Antibody variants against ribosomal protein uS11m

The target is small ribosomal subunit protein uS11m from Marchantia polymorpha: MQKKHGITNMQKKHCITYIQSTFGNTIITLTDYNGNTKTWSSSGSVGFKGSRRSTNYAAQATAENAARVAIQLGFKFVEVRIKGLGYGKESSLRGLKLGGLIITKIRDVTPTPHNGCRPPKKRRV

The starting antibody Fv, with heavy (H:) and light (L:) chains each numbered sequentially, is: VH: QVQLVQSGAEVKKPGSSVKVSCKASGYTFTSYSISWVRQAPGQGLEYLGYIVPKWDLPNYNDKFKGRVTITADKSTSTAYMELSSLRSEDTAVYYCARSPLEYIYSSFDVWGQGTMVTVSS VL: DVVMTQSPLSLPVTLGQPASISCRSSQSLLDSDGNTYLYWFQQRPGQSPRRLIYKASNRSSGVPDRFSGSGSGTDFTLKISRVEAEDVGVYYCMQGLYAPITFGQGTKLEIK

In silico complex, binder last:
């Protein structure tokens, strides 16, 4: 069977998850294989407030919530792309597993040339 | 110089458990995953699961549902695979293999020497 | 599960002659990142497996250039241009794109 739209039956069960960890929040964005956003979750959206949004527990809960939604949508497998300097990378991966997704690939895409310092960036809006 | 050295052969009774070790040397242990693969006598290769030691993140083949536990000790650069409720069909050579984190699931560029586990009454 | 089918399962070859092993997957192994997650392993008698080819066509370090991998999508081939005595063993293809990882049945290469 040839790919007509770039998606096979097995690829329909694969999602891509972007984990953005900052010192103030963890944001999980989940896309299908074509890059279409299917859900997102943040530590604020799962009920954590203020400084508790940056905790490892908040990161785990955020990722678990995103993974449970992904399971309801029919995904089984996840490729993970991690970005950011905050806490919660490890806890987010654990959360994805707890929510039922099978992690097949992990990439850290944090742009950290040689600086090593936390870059402040929020200039938009 | 990169090596994965496994624990010695074991003979076990049905219903018991076995824990096989895989000690890594010659590379940064936390930069790779460790996977476990077995081979029954005269048979092909069967995947059990992996661990990412950096994040203590295991994952398992559903076929072994609840019987396999994979762990790692970063301080000793050692991974472990424990298989419980042993049956005669679990008689096999058990291998560990490593993969870079970008391909944690599939690269298997270095393998251990294997550990024979025999399950008999 | 993705089914990996090798042929032939037994391959007697005369020393110095070429050998060719086929592997077919039940699903495409081409990922959106442009890589094809097909791997070849050699298992010599009494030894652990050794990776020969990664991502369909790339030779692993230390693997002689008489080994080559080709193919795309679902159909793959491992070729040995001139079989040597040390090439005796079982060859496995493996897919590494979908969970669980699955292997072909193996092809036993023997010198006749």
């Amino acid at each position: 069977m040839q790919k007509k739209h770039g998606i096979t039956n097995m690829q329909k069960k694969h999602c891509i998850t972007y984990i953005q960890s900052t010192f103030g929040n963890t944001i999980i964005t989940l896309t299908d294989y074509n890059g279409n956003t299917k859900t997102w979750s943040s530590s604020g959206s799962v009920g954590f407030k203020g400084s508790r949004r940056s905790t490892n527990y908040a990161a785990q809960a955020t990722a678990e919530n995103a993974a449970r939604v992904a399971i309801q949508l029919g995904f089984k497998f996840v490729e993970v792309r991690i970005k950011g300097l905050g806490y919660g990378k490890e806890s987010s991966l654990r959360g994805l597993k707890l929510g039922g997704l099978i992690i097949t690939k992990i990439r850290d895409v944090t742009p950290t040339p040689h600086n090593g310092c936390r870059p402040p960036k929020k200039r938009r809006v | 110089q990169v090596q994965l050295v496994q624990s010695g052969a074991e003979v076990k009774k049905p219903g018991s458990s076995v824990k096989v070790s895989c000690k890594a040397s010659g590379y940064t242990f936390t930069s790779y995953s460790i996977s476990w693969v077995r081979q029954a006598p005269g048979q092909g290769l069967e995947y059990l699961g992996y661990i990412v030691p950096k994040w203590d993140l295991p994952n398992y083949n559903d076929k072994f549902k609840g019987r396999v536990t994979i762990t790692a000790d970063k301080s000793t650069s050692t991974a472990y695979m424990e298989l419980s409720s042993l049956r005669s069909e679990d008689t096999a050579v058990y291998y560990c293999a490593r993969s870079p984190l970008e391909y944690i699931y599939s690269s298997f560029d270095v393998w251990g020497q294997g550990t024979m586990v025999t399950v008999s009454s | 599960d993705v089914v990996m089918t090798q042929s032939p399962l037994s391959l007697p070859v005369t020393l110095g002659q070429p050998a060719s092993i086929s592997c077919r997957s039940s699903q495409s192994l081409l990922d959106s990142d442009g890589n094809t997650y097909l791997y070849w392993f050699q298992q010599r008698p009494g030894q652990s497996p050794r990776r020969l080819i990664y991502k369909a066509s790339n030779r692993s370090s230390g693997v002689p250039d008489r080994f080559s991998g080709s193919g795309s999508g679902t159909d793959f081939t491992l070729k040995i241009s001139r079989v040597e005595a040390e090439d005796v063993g079982v060859y496995y293809c493996m897919q590494g794109l979908y969970a669980p990882i699955t292997f072909g049945q193996g092809t036993k290469l023997e010198i006749k």

All structures and binding outcomes described here are computer predictions, not measurements.

1. The mutant H:E102D + H:Y103F ranks lower than the starting design, which remains the reference. In CDR-H3, H:Glu102 originally grazes target Lys105, Ile106 and Arg107, and H:Tyr103 just reaches Lys105. With the acid shortened and the ring's hydroxyl removed, the antibody cannot be placed reliably. Such faint contacts do not explain the decline.

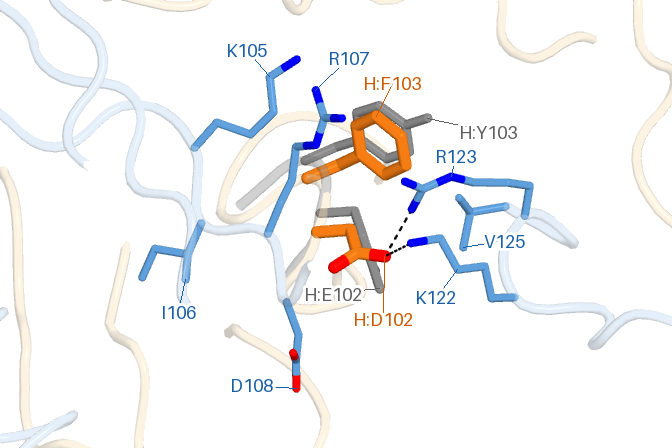
H:E102D + H:Y103F near target Lys105, Ile106 and Arg107, with old side chains gray, new ones orange and target residues blue. In every panel, a dashed line is a polar contact in that particular model; only those that persist from model to model count as bonds in the text.

2. With H:I104V, predicted binding is essentially unchanged, and the reference stays. H:Ile104 of CDR-H3 rests against target Ile106, whereas valine only brushes Thr104 and Ile106. Keeping a branched, nonpolar side chain may be enough here, even one carbon shorter.

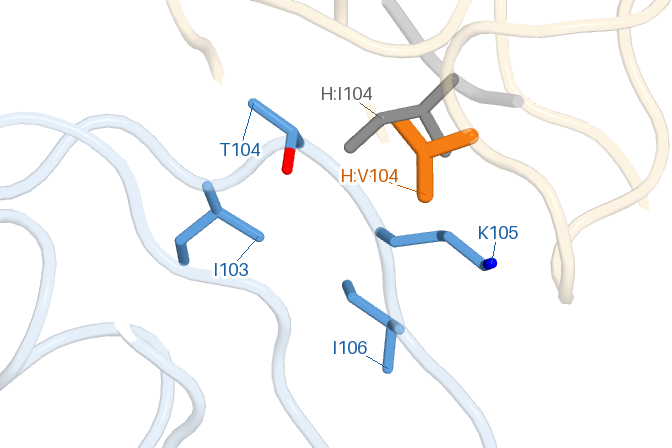
H:I104V beside target Ile103, Thr104, Lys105 and Ile106.

3. H:P58T is predicted to be advantageous and becomes the reference. In CDR-H2, proline's packing against target Lys97 gives way to a hydrogen bond from threonine. Elsewhere, the H:Trp55 backbone loses its bond to target Arg94, and the L:Leu30 backbone gains one to Tyr33. Removing proline also frees the main chain, so the benefit need not come from the new hydroxyl.

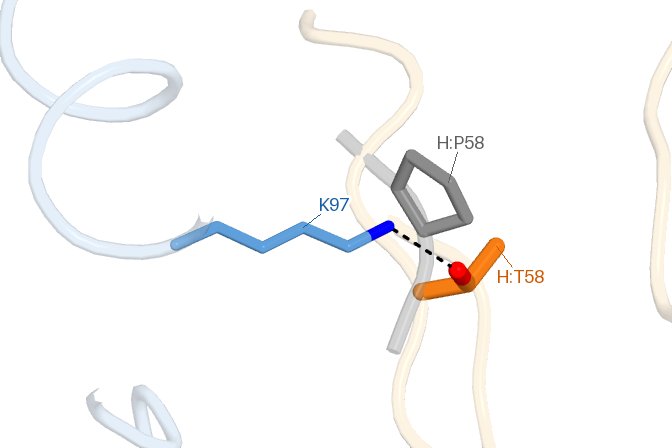
H:P58T beside target Lys97.

4. H:L57V is expected to reduce affinity greatly and is not kept. H:Leu57 of CDR-H2 lies against target Lys97 and Ile103, while the valine mutant has no dependable docking arrangement. Valine is shorter and branches nearer the backbone, so it probably cannot reach the nonpolar surface offered by the isoleucine and the lysine's hydrocarbon stem.

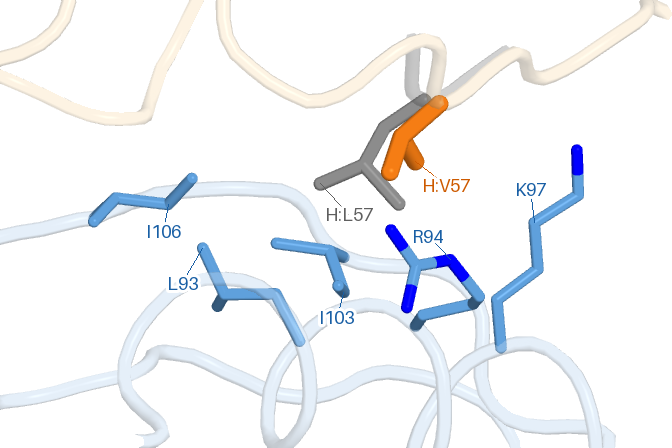
H:L57V overlaid on the reference pose, with target Leu93, Lys97 and Ile103.

5. The predicted effect of L:D31M + L:D33Q is strongly negative, and the reference stands. Both CDR-L1 aspartates form salt bridges with target Lys105, and L:Asp33 forms another with Arg107. L:Asp31 also hydrogen-bonds to target Tyr33, though it sits near the like-charged Glu79. The mutant finds no convincing position on the target. Neutralizing both acids without compensating contacts may be the cause, but their separate shares are unknown.

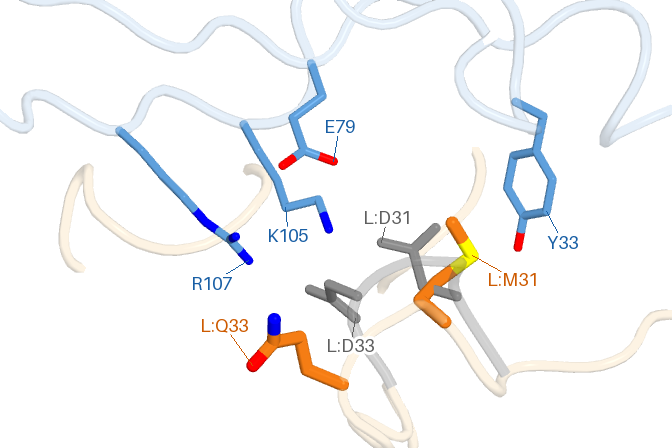
L:D31M + L:D33Q overlaid on the reference pose, with target Tyr33, Glu79, Lys105 and Arg107.

6. With H:Y105L + L:D31H, predicted binding is greatly improved, and both mutations are carried forward. H:Leu105 in CDR-H3 covers target Thr104 as tyrosine did. L:His31 trades aspartate's polar contacts for packing against target Met10 and Tyr33, and removes a negative charge near Glu79. The antibody shifts: H:Leu101 and H:Ile104 form backbone-to-backbone hydrogen bonds with target Ile106 and Thr104, respectively, and L:Gln27 leaves Met10 to bond with Asn9. The links from L:Leu30 to Tyr33 and from L:Asp33 to Arg107 disappear. Backbone pairing and reduced repulsion plausibly outweigh these losses, although neither mutation can be credited alone.

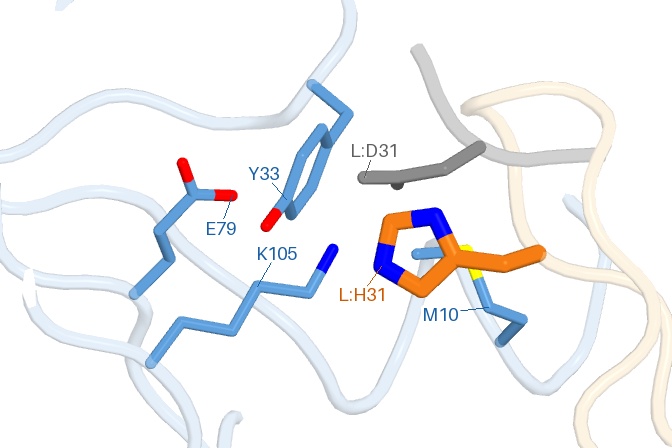
L:D31H among target Met10, Tyr33, Glu79 and Lys105.

7. H:W55Y + H:Y103F ranks higher and becomes the reference. In CDR-H2, H:Tyr55 retains tryptophan's contacts with target Glu90, Leu93 and Ile106 but gives up Ile82. H:Phe103 remains peripheral, skimming Lys105 as well as Thr104, and L:Ser32 gains a hydrogen bond to target Gln11. The smaller ring at H:55 may sit more comfortably against the target helix, but the contacts give no clear explanation.

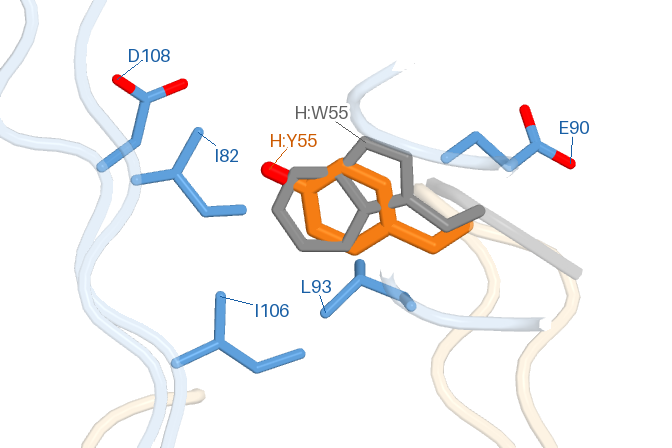
H:W55Y with target Ile82, Glu90, Leu93 and Ile106.

8. H:T58A is predicted to be tolerated, ranking about level with the reference, which keeps threonine. Alanine loses the side-chain hydrogen bond to target Lys97 but preserves the backbone bond now present there, while H:Asp56 approaches the like-charged Glu90. This suggests that the earlier gain at H:58 owes more to replacing proline than to adding a hydroxyl.

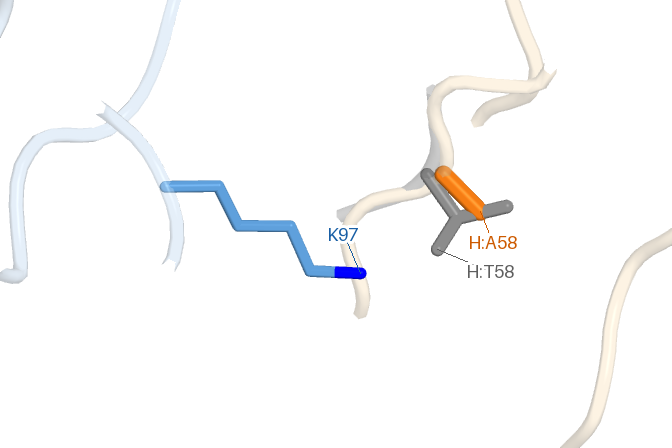
H:T58A beside target Lys97.

9. L:Q27L + L:S32W is predicted to be severely damaging and is set aside. In CDR-L1, L:Gln27 hardly reaches target Asn9, whereas leucine contacts Met10. L:Ser32 fits against target Met10 and Tyr33 and hydrogen-bonds to Gln11; tryptophan instead spreads over His14, Ile16, Tyr33 and Glu79. L:His31 loses both packing partners, and H:Asn59 leaves target Ile102. The bulky ring may gain its contacts by displacing its neighbor, though it is not tested alone.

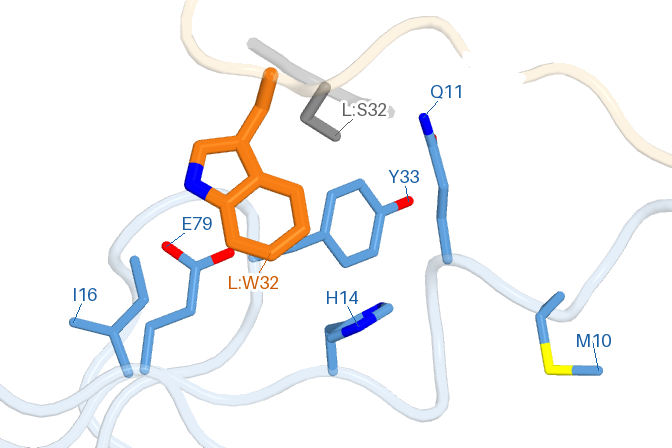
L:S32W among target Met10, Gln11, His14, Ile16, Tyr33 and Glu79.

10. For L:Y98Q + L:A99W, predicted binding is reduced, so the reference holds. In CDR-L3, L:Tyr98 hydrogen-bonds to target Asn9 and the Met10 backbone while lying against His14 and Phe77. Glutamine keeps only Phe77. Tryptophan at L:99 adds Phe77 to alanine's contact with Ile102, but H:Asn59 loses Ile102, L:His31 and L:Ser32 lose Met10, and H:Asp56 nears Glu90. The added bulk apparently fails to replace tyrosine's combination of ring and hydroxyl.

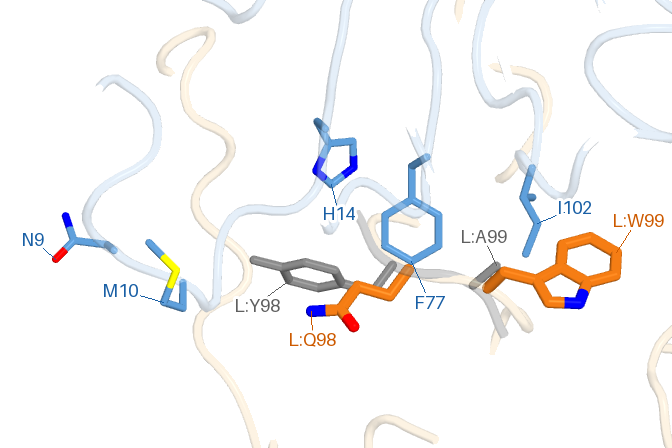
L:Y98Q + L:A99W with target Asn9, Met10, His14, Phe77 and Ile102.

11. H:I104H + L:A99V ranks far lower and is dropped. In the reference, H:Ile104 pairs its backbone with target Thr104 and nestles against Thr104, Lys105 and Ile106, while L:Ala99 touches Ile102. No reliable complex emerges for the mutant. A polar imidazole may suit the isoleucine site poorly, or valine may crowd CDR-L3.

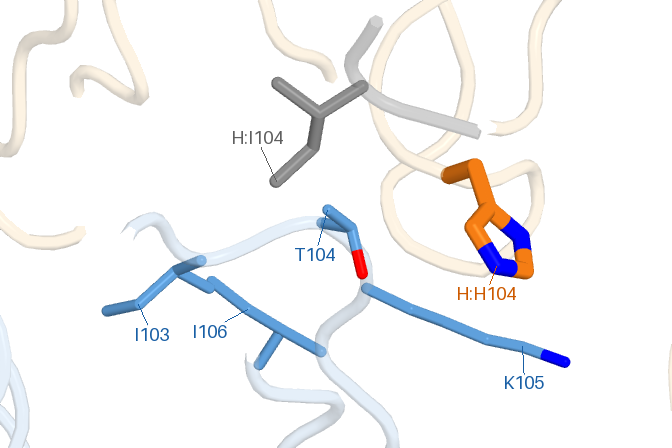
H:I104H beside target Ile103, Thr104, Lys105 and Ile106.

12. H:Y55D + H:L57M has a strongly negative predicted effect and is not retained. H:Tyr55 covers target Glu90, Leu93 and Ile106, and H:Leu57 covers Lys97 and Ile103; with both replaced, the antibody's placement becomes uncertain. Aspartate would remove an aromatic surface and bring negative charge toward Glu90, a likely penalty, although the more flexible methionine may contribute.

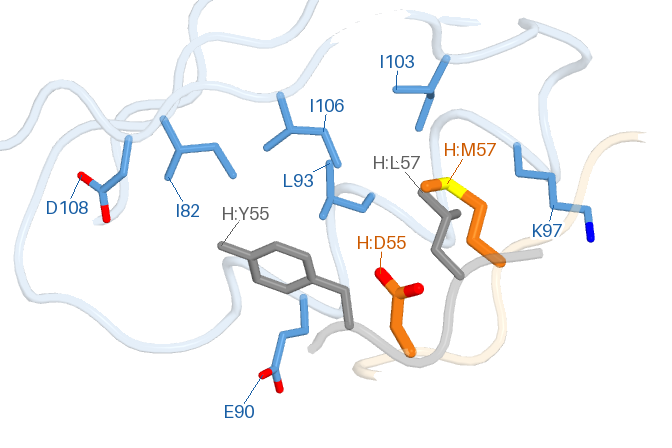
H:Y55D + H:L57M with target Glu90, Leu93, Lys97, Ile103 and Ile106.

13. L:H31F + L:Y54N is expected to reduce affinity, leaving the reference in place. Where L:His31 meets target Met10 and Tyr33, phenylalanine meets Gln11, His14 and Tyr33. L:Ser32 loses Met10 and Gln11, which L:Gln27 and the L:Leu30 backbone respectively pick up, and H:Asn59 loses Ile102. Framework position L:54 makes no lasting target contact in either form, so the rearranged CDR-L1 seems the likelier cause, though an indirect framework effect is possible.

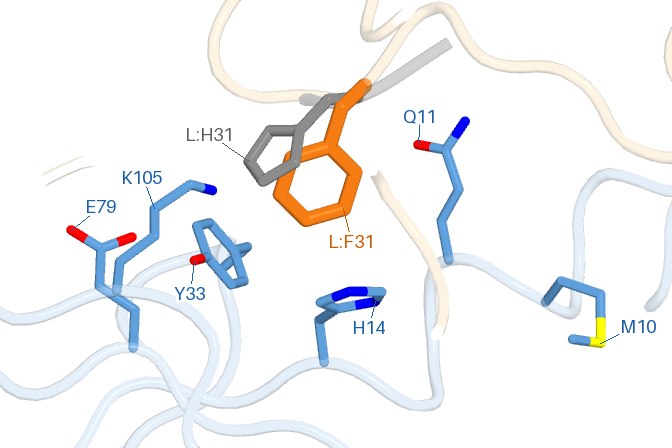
L:H31F among target Met10, Gln11, His14 and Tyr33.

14. With L:S32W + L:A99L, predicted binding is sharply reduced, and neither mutation is kept. Tryptophan again abandons serine's contacts with target Met10 and Gln11 to lie across His14, Ile16, Tyr33 and Glu79. Leucine at L:99 touches Ile102, as alanine does. The antibody shifts, breaking the backbone bond between H:Ile104 and Thr104, separating L:His31 from Met10 and H:Asn59 from Ile102, and bringing H:Asp56 near Glu90. Two large declines sharing L:Trp32 implicate its bulk without isolating it.

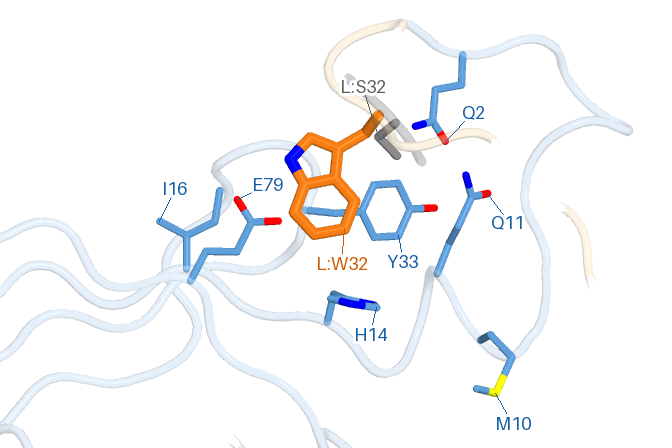
L:S32W with target Gln2, Met10, Gln11, His14, Ile16, Tyr33 and Glu79.

15. H:F103N + L:I101P is expected to enhance affinity and becomes the reference. H:Phe103 only skirts target Thr104 and Lys105, whereas asparagine hydrogen-bonds to the backbone of Val125. The H:Glu102 backbone gains a bond to Lys105 as L:Asp33 loses its salt bridge there. Neither residue at L:101 holds a target contact. A small polar group may use the H:103 site better, but proline could also help by shaping CDR-L3.

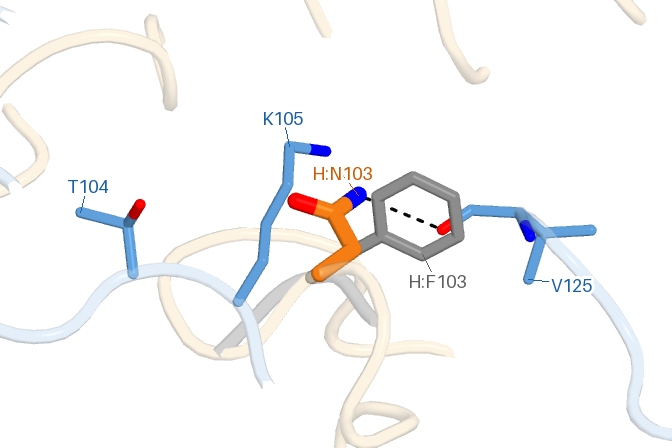
H:F103N with target Thr104, Lys105 and Val125.

16. H:P100R + L:H31D ranks lower, and the reference is retained. H:Pro100 in CDR-H3 lightly touches target Val125, while arginine finds no stable partner. L:Asp31 exchanges histidine's packing against Met10 and Tyr33 for a salt bridge with Lys105, and L:Asp33 regains bridges to Lys105 and Arg107. However, H:Glu102 loses its backbone bond to Lys105, and L:Ser32 and L:Leu97 lose Met10. The restored salt bridges seem not to repay these losses, though removing proline may carry its own cost.

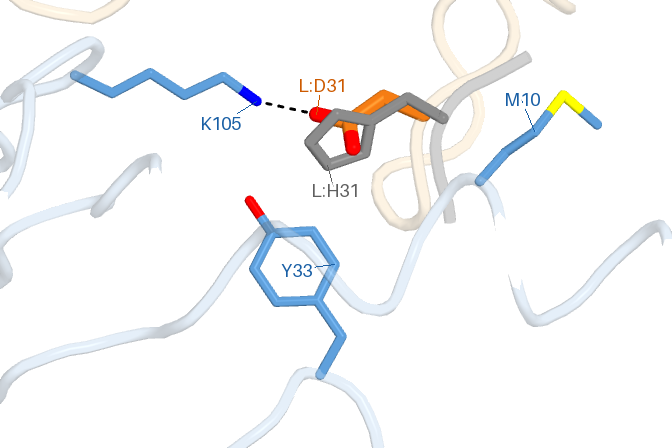
L:H31D with target Met10, Tyr33 and Lys105.

The best design overall is mutant 15, which ranks far higher than the start and has a confidently predicted interface. It carries H:W55Y + H:P58T + H:Y103N + H:Y105L + L:D31H + L:I101P.

Its sequence is: VH: QVQLVQSGAEVKKPGSSVKVSCKASGYTFTSYSISWVRQAPGQGLEYLGYIVPKYDLTNYNDKFKGRVTITADKSTSTAYMELSSLRSEDTAVYYCARSPLENILSSFDVWGQGTMVTVSS VL: DVVMTQSPLSLPVTLGQPASISCRSSQSLLHSDGNTYLYWFQQRPGQSPRRLIYKASNRSSGVPDRFSGSGSGTDFTLKISRVEAEDVGVYYCMQGLYAPPTFGQGTKLEIK

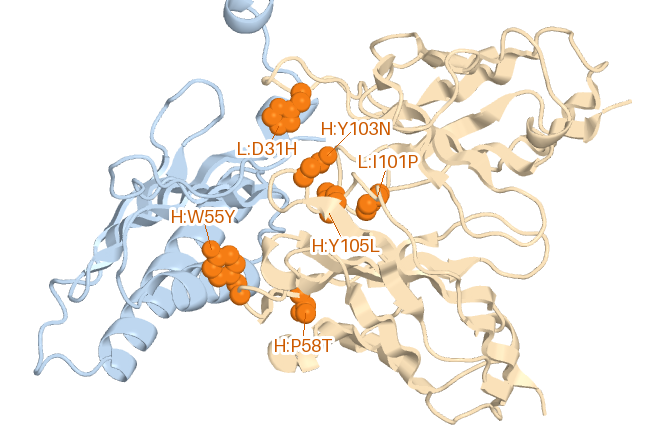
The final complex, with the target pale blue, the antibody pale orange and side chains that differ from the start as orange spheres.

The predictions favor a binder that follows the target's loop and strand from Ile102 to Ile106. H:Leu101 and H:Ile104 pair with its backbone, H:Tyr50 hydrogen-bonds to the Ile103 backbone, and H:Leu105 covers Thor104. H:104 suits a branched nonpolar residue, isoleucine or valine, while the best design has a small amide at H:103 reaching Val125. Against the target helix bearing Glu90, Leu93 and Lys97, the favored set is an aromatic ring at H:55, leucine at H:57, and threonine or alanine rather than proline at H:58.

Around target Met10, Tyr33 and Phe77, the predictions favor histidine at L:31, a small polar residue at L:32, tyrosine at L:98 and alanine at L:99, apparently valuing close packing above additional salt bridges. They argue most directly against shortening H:Leu57 to valine. On the less certain evidence of paired mutations, they also disfavor an acid at H:55, histidine at H:104, loss of the L:Tyr98 ring, and added bulk at L:32 or L:99.